# Side-chain edits in a minibinder against an Actinomycetota transcriptional repressor

The target is a transcriptional repressor from Actinomycetota, possibly one domain of it.

Target sequence: MTHHAAQTLQDFGYRLTPQRTLVWDVLRRGTPHMSAEEVCGKVQEQFPHVNISTVYRTLELLVGLGLVRETRLGPTQRYFEVEEEVPHHHLVCDQCGSVTHVHDEDLGGLNAALSSEQGFVPRELTVFGRCRDCRDRSEP

Starting binder: QKKSRKARRRAEALMENFESMLDYLMRKFRKSTSPEQKDPLYSFAEQLAEDYAEALSKLGREDLSKEVLRLFEEFAEAYRKSRQ

Backbone model:
């Protein structure tokens, strides 16, 4: 069977140019979660012609390969981060939109309780609430 | 001179990205346990190497283009051994 560029693209659904795959480097070097717009801005520092639709297609491919994880915070709020061995979780402030990253040890055994009592193995936890800064500002 | 320095920075960024992606792909490859998991990682690494080598050559950096292919050969060697 002949290896051809078209067959390679068909196997992965879309060809990744090197300029577009800087998306992965931006995610790996940056904060753990970024919107596609933030990623696009960083890539455009080197390659201004890369547009947002190209960034989305690249992110979708990387998610499909298990290199990147997508977190949805609502119908239009999509965030991306490098898929890591050690899971982390997100605390989202309803008021300011800030995102705090926490690990299993910060959750006081919640994952173990879910596993032992519900038979549920969590992959990702996202908790919505109010951050310390917003709580402190709104206190009389 | 300004354009030459910009092209150099672009080539170096591409090289750094390739190296980090290939390193991450190798780590996932070593952790995988079946051909169904290994074959897609190899195919992706091969396509990356070909595309990066071409892009670096177009930026006038044949030295980096050849380095991409040498680094990919390390992945290819590991893949061939996994098939034995």
């Amino acid at each position: 069977m002949t290896h051809h560029a078209a067959q390679t693209l068909q196997d992965f659904g879309y060809r990744l140019t090197p300029q577009r795959t800087l998306v992965w480097d931006v995610l790996r070097r940056g904060t753990p979660h970024m919107s596609a717009e933030e990623v696009c801005g960083k890539v455009q520092e080197q390659f201004p012609h890369v547009n947002i639709s190209t960034v989305y297609r690249t992110l979708e491919l990387l998610v499909g390969l298990g290199l990147v994880r997508e977190t949805r915070l609502g119908p239009t709020q999509r965030y991306f981060e490098v898929e890591e061995e050690v899971p982390h979780h997100h605390l989202v402030c309803d008021q300011c939109g800030s995102v705090t990253h926490v690990h299993d040890e910060d959750l006081g055994g919640l994952n173990a309780a879910l596993s032992s009592e519900q038979g549920f193995v969590p992959r990702e936890l996202t908790v919505f609430g109010r951050c310390r800064d917003c709580r402190d500002r709104s206190e009389p | 001179q300004k354009k030459s320095r910009k092209a150099r920075r672009r080539a170096e960024a591409l090289m750094e990205n390739f190296e980090s992606m290939l390193d991450y792909l190798m780590r996932k490859f070593r952790k995988s346990t079946s051909p169904e998991q290994k074959d897609p990682l190899y195919s992706f690494a091969e396509q990356l190497a070909e595309d990066y080598a071409e892009a670096l050559s177009k930026l006038g950096r044949e030295d980096l283009s050849k380095e991409v292919l040498r680094l990919f050969e390390e992945f290819a060697e590991a893949y061939r051994k996994s098939r034995q």

All structures and effects here come from computational prediction, and real binding may differ.

## The first helix and the patch around the target's Leu67

Variant 1 makes three edits in the binder's first helix: A13E, L25E and K28H. In the parent, the starting design, Ala13 grazes the target's Leu22 and Gln46. Leu25 and Lys28 lie against the target's Leu67, and Lys28 also hydrogen-bonds to the backbone of its Gly66. The variant scores below the parent and cannot be placed reliably on the target. A carboxylate against a leucine is one plausible cause, since burying a charge is costly.

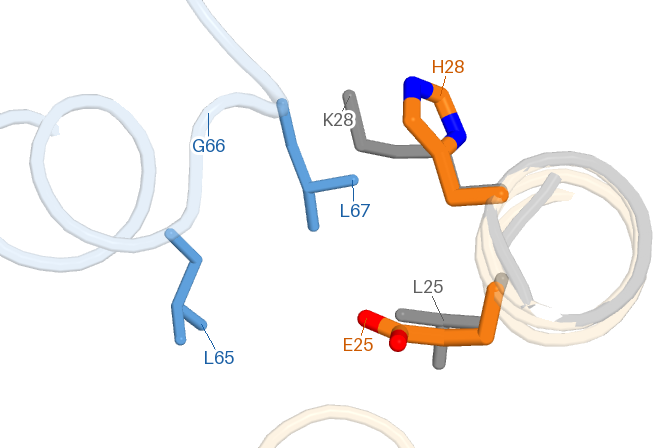
K28H and L25E, overlaid on the parent's pose near the target's Leu65, Gly66 and Leu67, with old side chains gray, new ones orange and target residues blue. Here and below, any dashes link polar atoms that lie close in one sampled model; the discussion ignores those that don't recur across predictions.

Variant 2 combines N17Q, S20F and F44E. The binder's Asn17 hydrogen-bonds to the target's Thr21 and Asp25, Ser20 brushes its Trp24 and Arg28, and Phe44, on the second helix, sits among its Phe12, Leu16, Leu65 and Leu67. The predicted effect is negative. No dependable binding mode emerges, perhaps because an acid replaces an aromatic ring in hydrophobic surroundings.

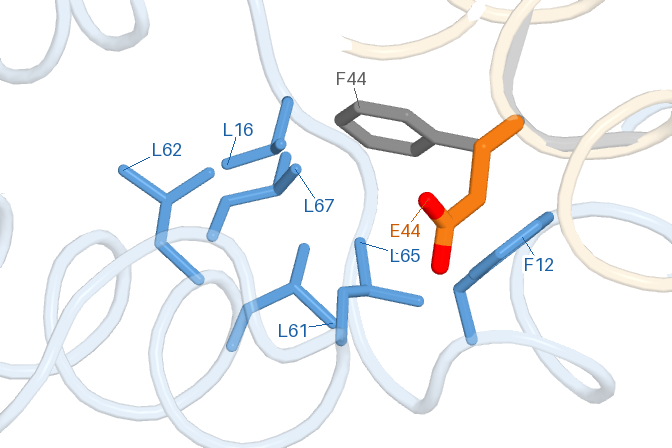
F44E, overlaid on the parent's pose among the target's Phe12, Leu16, Leu65 and Leu67.

In variant 3 the edits are S20Q, M21K and K28E. The binder's Met21 rests on the target's Thr21 and Trp24, while Ser20 and Lys28 lie near its Arg28 and Leu67, respectively. This variant is predicted to bind more weakly than the parent. Its placement is uncertain, and a lysine charge at a site of nonpolar packing may contribute.

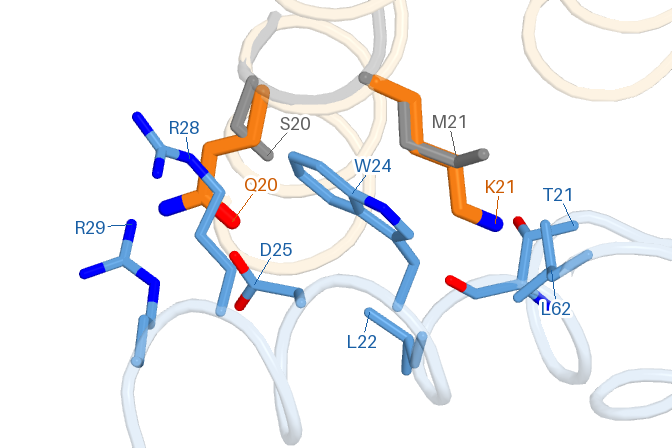
M21K and S20Q, overlaid on the parent's pose beside the target's Thr21, Trp24 and Arg28.

## The face formed by the target's Pro18, Thr21 and Trp24

Variant 4 introduces L14R, M21L and L25V. The binder's Leu14 touches the target's Pro18 and Phe47, Met21 meets its Thr21 and Trp24, and Leu25 meets its Leu67. The variant scores far above the parent and replaces it, so all three edits carry forward. Arg14 keeps the leucine's contacts and adds a hydrogen bond to the target's Gln46, Leu21 lies on its Trp24, and Val25 stays on its Leu67. The pose shifts, bringing the binder's Phe18 onto the target's Leu16 and Thr21 while Asn17 loses its hydrogen bonds to the target backbone. More compact hydrophobic side chains may let the helix seat better, but no single edit can be credited.

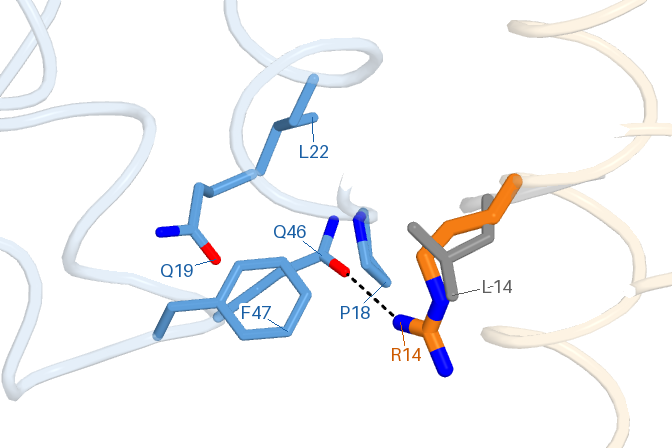
L14R beside the target's Pro18, Gln46 and Phe47.

Variant 5 pairs N17T with L21W. In the new parent, Asn17 contacts the target's Thr21 and Asp25, and Leu21 contacts its Trp24. The predicted effect is strongly negative, and the complex has no trustworthy arrangement. Tryptophan may be too large for this central position, although threonine, which favors helices poorly, could share the cost.

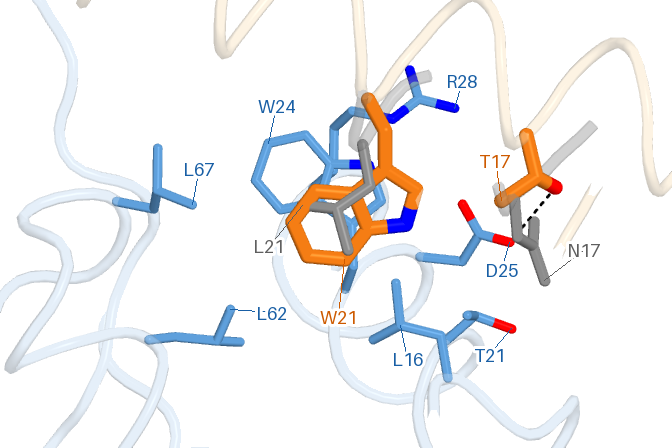
L21W and N17T near the target's Thr21, Trp24 and Asp25.

Variant 6 carries F18Q and Y24W. The binder's Phe18 touches the target's Leu16 and Thr21. Its Tyr24 lies across the target's Trp24, Leu67 and Val82 and hydrogen-bonds to the backbone of Glu83 there. Together the edits score below the parent. The new tryptophan extends to the target's Glu84 and Glu85 and bonds to the Leu67 backbone instead, but Gln18 only skims the target's Thr21. The binder's Asp51 also loses its hydrogen bond to the target's Leu16 backbone. Broader contact at position 24 apparently does not offset these losses.

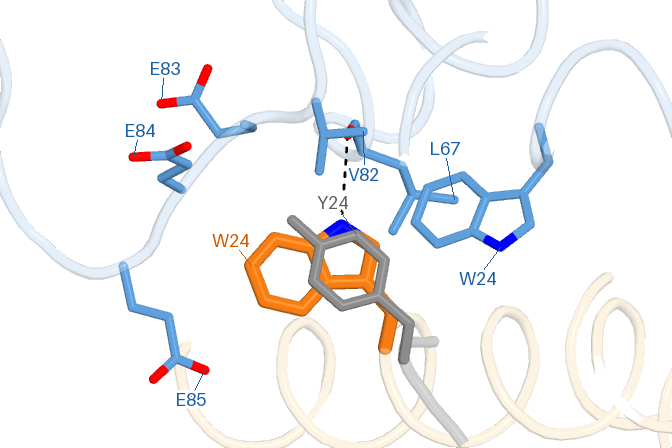
Y24W with the target's Trp24, Leu67, Val82, Glu83 and Glu85.

L21I, K28H and E50Y make up variant 7. The binder's Leu21 meets the target's Trp24, Lys28 runs along its Leu67 and Glu83, and Glu50 has no lasting partner. The variant is predicted to bind much more weakly, and its position on the target is unresolved. Isoleucine branches closer to the backbone than leucine and may fit poorly, while histidine lacks lysine's flexible reach.

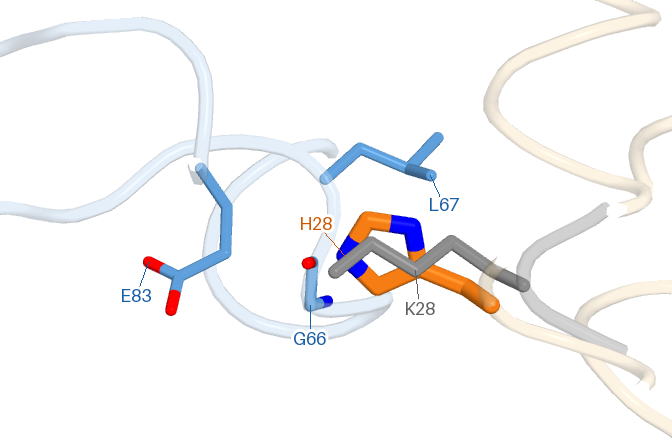
K28H next to the target's Gly66, Leu67 and Glu83.

## The flanks and the hydrophobic center

Variant 8 consists of K31Y, E46W and E50D. The binder's Lys31 forms a salt bridge with the target's Glu85, whereas Glu46 and Glu50 do not engage the target consistently. The predicted effect is negative. Tyr31 only glances off the target's Glu85, Trp46 finds no partner, and Asp50 gains a salt bridge to the target's Arg15. The binder's Leu48 also slips off the target's Leu16, so the new charge pair may simply be worth less than what is lost.

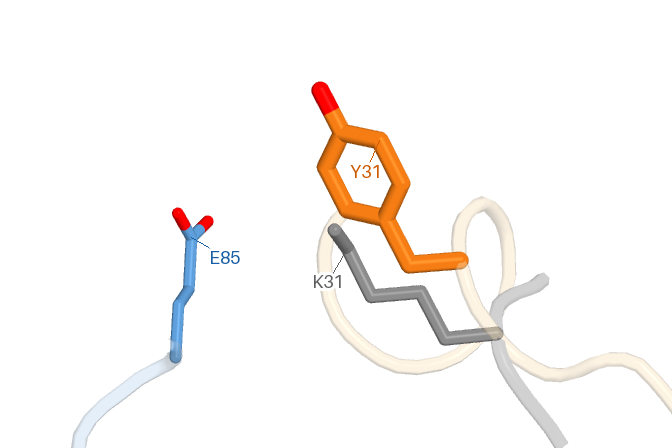
K31Y beside the target's Glu85.

Variant 9 applies R10E, K31N and F44I. The binder's Arg10 lightly contacts the target's Gln46, and Lys31 pairs with its Glu85. Phe44 occupies a hollow lined by the target's Tyr14, Leu16, Leu61, Leu62, Leu65 and Leu67. This combination scores far below the parent, with no credible docked structure. Isoleucine probably fills the hollow less well than a phenyl ring, and asparagine cannot form a salt bridge.

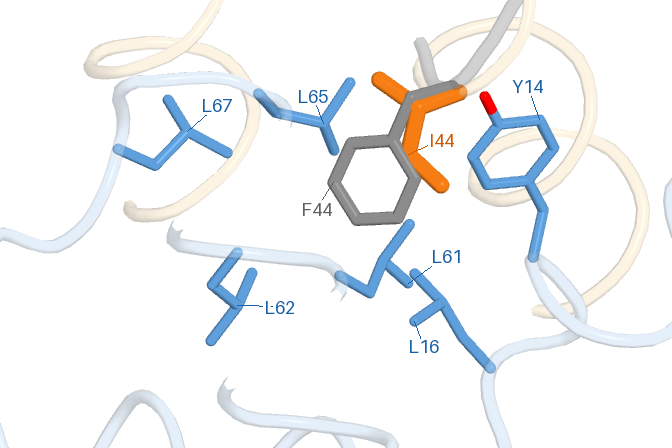
F44I, overlaid on the parent's pose among the target's Tyr14, Leu16, Leu61, Leu62, Leu65 and Leu67.

Variant 10 contains R14I, F18I and L21F. In the parent, Arg14 reaches the target's Pro18, Gln46 and Phe47, Phe18 its Leu16 and Thr21, and Leu21 its Trp24. Binding is predicted to be weaker. Phe21 spreads across the target's Thr21, Trp24 and Leu62, but neither isoleucine holds on to the target. An aromatic ring can therefore be accommodated at position 21, and the decline may come from the contacts lost at binder positions 14 and 18.

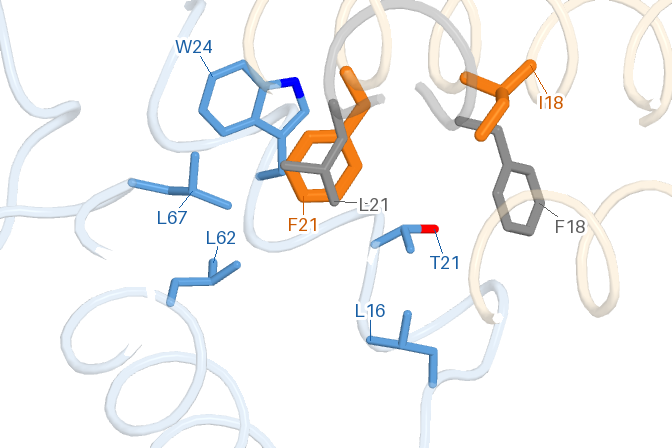
L21F and F18I near the target's Leu16, Thr21, Trp24 and Leu62.

## The polar edges around the target's Asp25 and Arg15

Variant 11 brings together A13R, N17I and E50S. The binder's Ala13 and Glu50 make no persistent contact, and Asn17 sits against the target's Thr21 and Asp25. The variant scores above the parent and succeeds it with all three edits. Arg13 forms a salt bridge with the target's Asp25, despite the like charge of its Arg29 nearby. Ile17 leans on the same aspartate, and Ser50 stays clear of the target. The binder's Tyr52 gains a hydrogen bond to the target's Thr21, while Phe18 loses its contacts. The new polar interactions and isoleucine's nonpolar surface could each contribute.

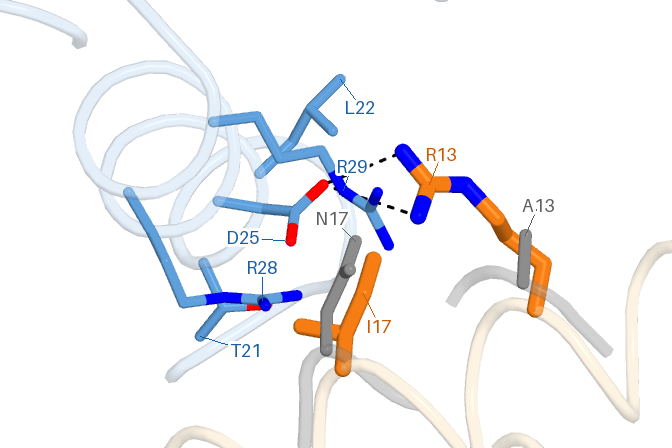
N17I and A13R beside the target's Thr21, Asp25 and Arg29.

Variant 12 joins K28N and D51W. The binder's Lys28 lies along the target's Leu67 and Glu83. Asp51 forms a salt bridge with the target's Arg15 and both touches its Leu16 and hydrogen-bonds to that residue's backbone. The predicted effect is large and negative, and the binder finds no well-defined site. Tryptophan cannot reproduce the aspartate's polar interactions, which is a likely cause, though the shorter residue at position 28 may also matter.

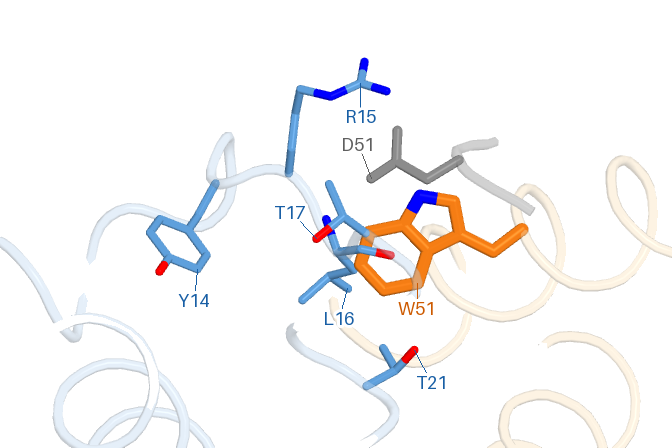
D51W, overlaid on the parent's pose near the target's Arg15, Leu16 and Thr17.

Variant 13 makes the edits R14Q and E36K. By now the binder's Arg14 contacts just the target's Pro18, and Glu36 has no regular partner. The variant is predicted to bind more tightly and becomes the parent, retaining both edits. Gln14 still rests on the target's Pro18, and Lys36 remains unengaged, so the contacts do not explain the gain.

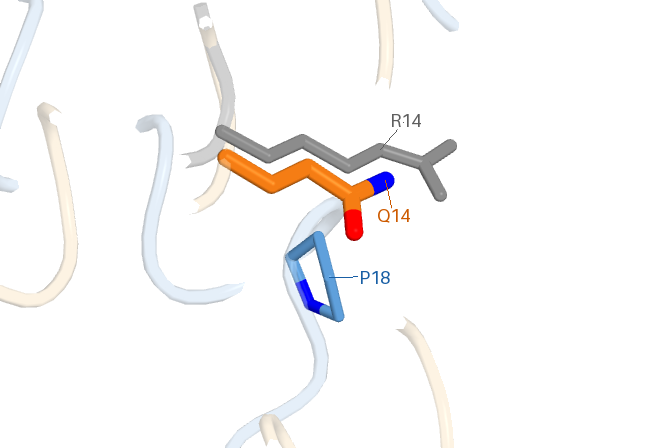
R14Q against the target's Pro18.

Variant 14 combines I17P, K28E and K31R. The binder's Ile17 touches the target's Asp25, Lys28 touches its Leu67, and Lys31 pairs with its Glu85. The result scores below the parent. Pro17 contacts the target's Thr21, Leu22 and Asp25, and Glu28 stays on its Leu67. Arg31 touches the target's Glu85 without forming the salt bridge, and the binder's Tyr24 loses a hydrogen bond to the target's Leu67 backbone. The binder's Phe18 regains contact, but this may not compensate for those losses and for a proline within a helix.

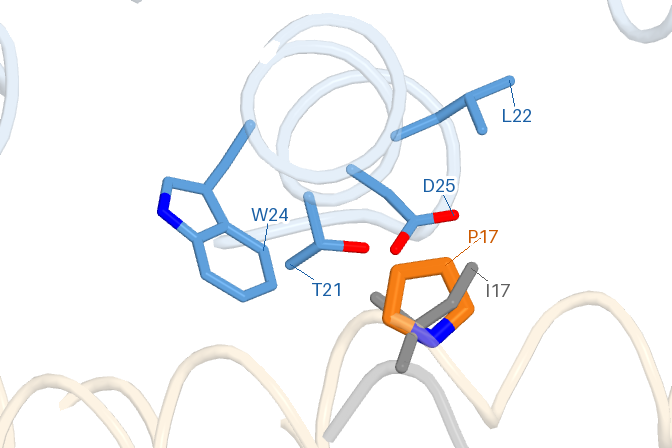
I17P near the target's Thr21, Leu22 and Asp25.

## The second helix along the target's Leu16

Variant 15 introduces V25Y, F44M and Q47R. The binder's Val25 meets the target's Leu67, Phe44 fills the leucine-lined hollow, and Gln47 lies on the target's Leu16. Much weaker binding is predicted, with no reliable geometry for the complex. Methionine lacks the flat, rigid shape of phenylalanine, tyrosine may crowd the target's Leu67, and arginine brings positive charge toward its Arg15. Any of these could be responsible.

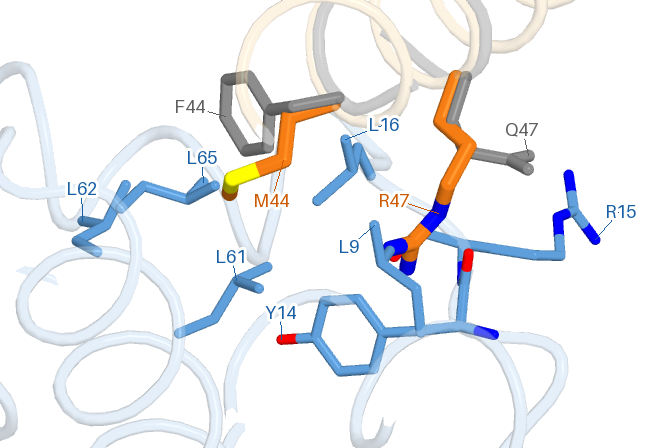
F44M and Q47R, overlaid on the parent's pose near the target's Arg15, Leu16, Leu61, Leu62 and Leu65.

Variant 16 carries L41F, L48F and Y52W. The binder's Leu41 contacts the target's Leu65 and Leu67, and Leu48 its Leu16. Tyr52 lies on the target's Pro18 and Thr21 and hydrogen-bonds to the latter. The variant scores far below the parent and has no settled placement. Enlarging all three side chains probably overfills the interface, and tryptophan also removes the tyrosine hydroxyl.

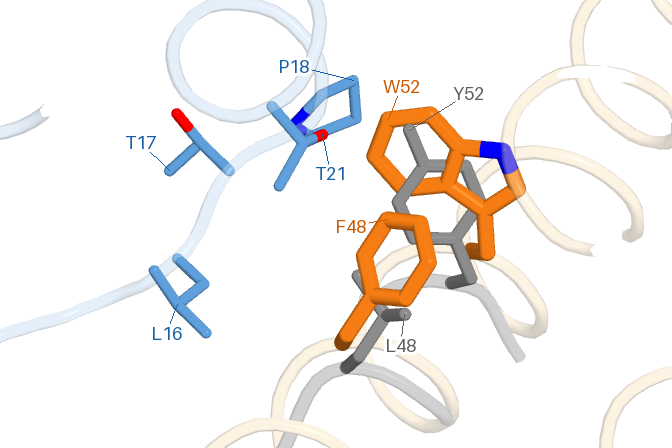
Y52W and L48F beside the target's Leu16, Pro18 and Thr21.

## The resulting interface

The best design overall is variant 13, which scores far above the start and has a confidently predicted interface. It differs from the start by A13R, L14Q, N17I, M21L, L25V, E36K and E50S.

Final binder: QKKSRKARRRAERQMEIFESLLDYVMRKFRKSTSPKQKDPLYSFAEQLASDYAEALSKLGREDLSKEVLRLFEEFAEAYRKSRQ

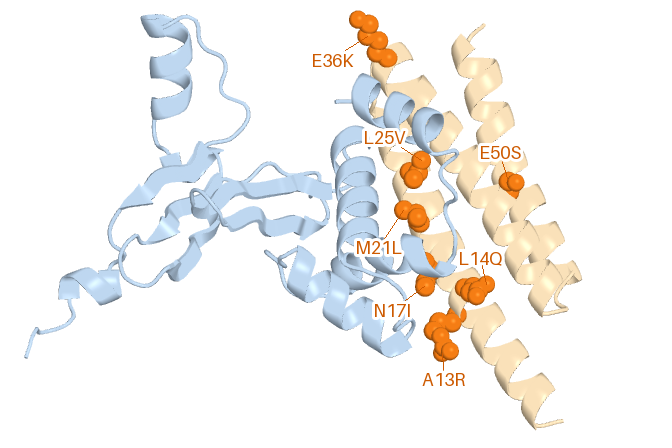
The final complex, with the target pale blue, the binder pale orange and side chains that differ from the start shown as orange spheres.

Because every variant changes several residues, preferences at single positions are inferences. The predictions favor a closely fitted hydrophobic center. The binder's Phe44 fills the hollow formed by the target's Leu16, Leu61, Leu62, Leu65 and Leu67, and every variant that replaces it scores lower. Medium-sized aliphatic residues surround it, with Leu21 on the target's Thr21 and Trp24, Val25 and Leu41 on its Leu67, and Leu48 on its Leu16. Tyrosines at binder positions 24 and 52 combine ring packing with hydrogen bonding, at the target's Trp24–Leu67–Val82 patch and its Pro18–Thr21 patch, respectively.

At the edges, the predictions favor complementary charges: the binder's Asp51 and Glu54 opposite the target's Arg15, and its Arg27 and Lys31 opposite the target's Glu85. Gln14, Ile17 and Lys28 suit the target's Pro18, Asp25 and Leu67, respectively. The binder's Arg13 is retained, although its salt bridge is not a consistent feature of the final complex. The predictions disfavor charges at binder positions 21, 25 and 44, bulkier aromatics in the hydrophobic center, proline within the first helix, and edits that give up the salt bridges at positions 31 and 51.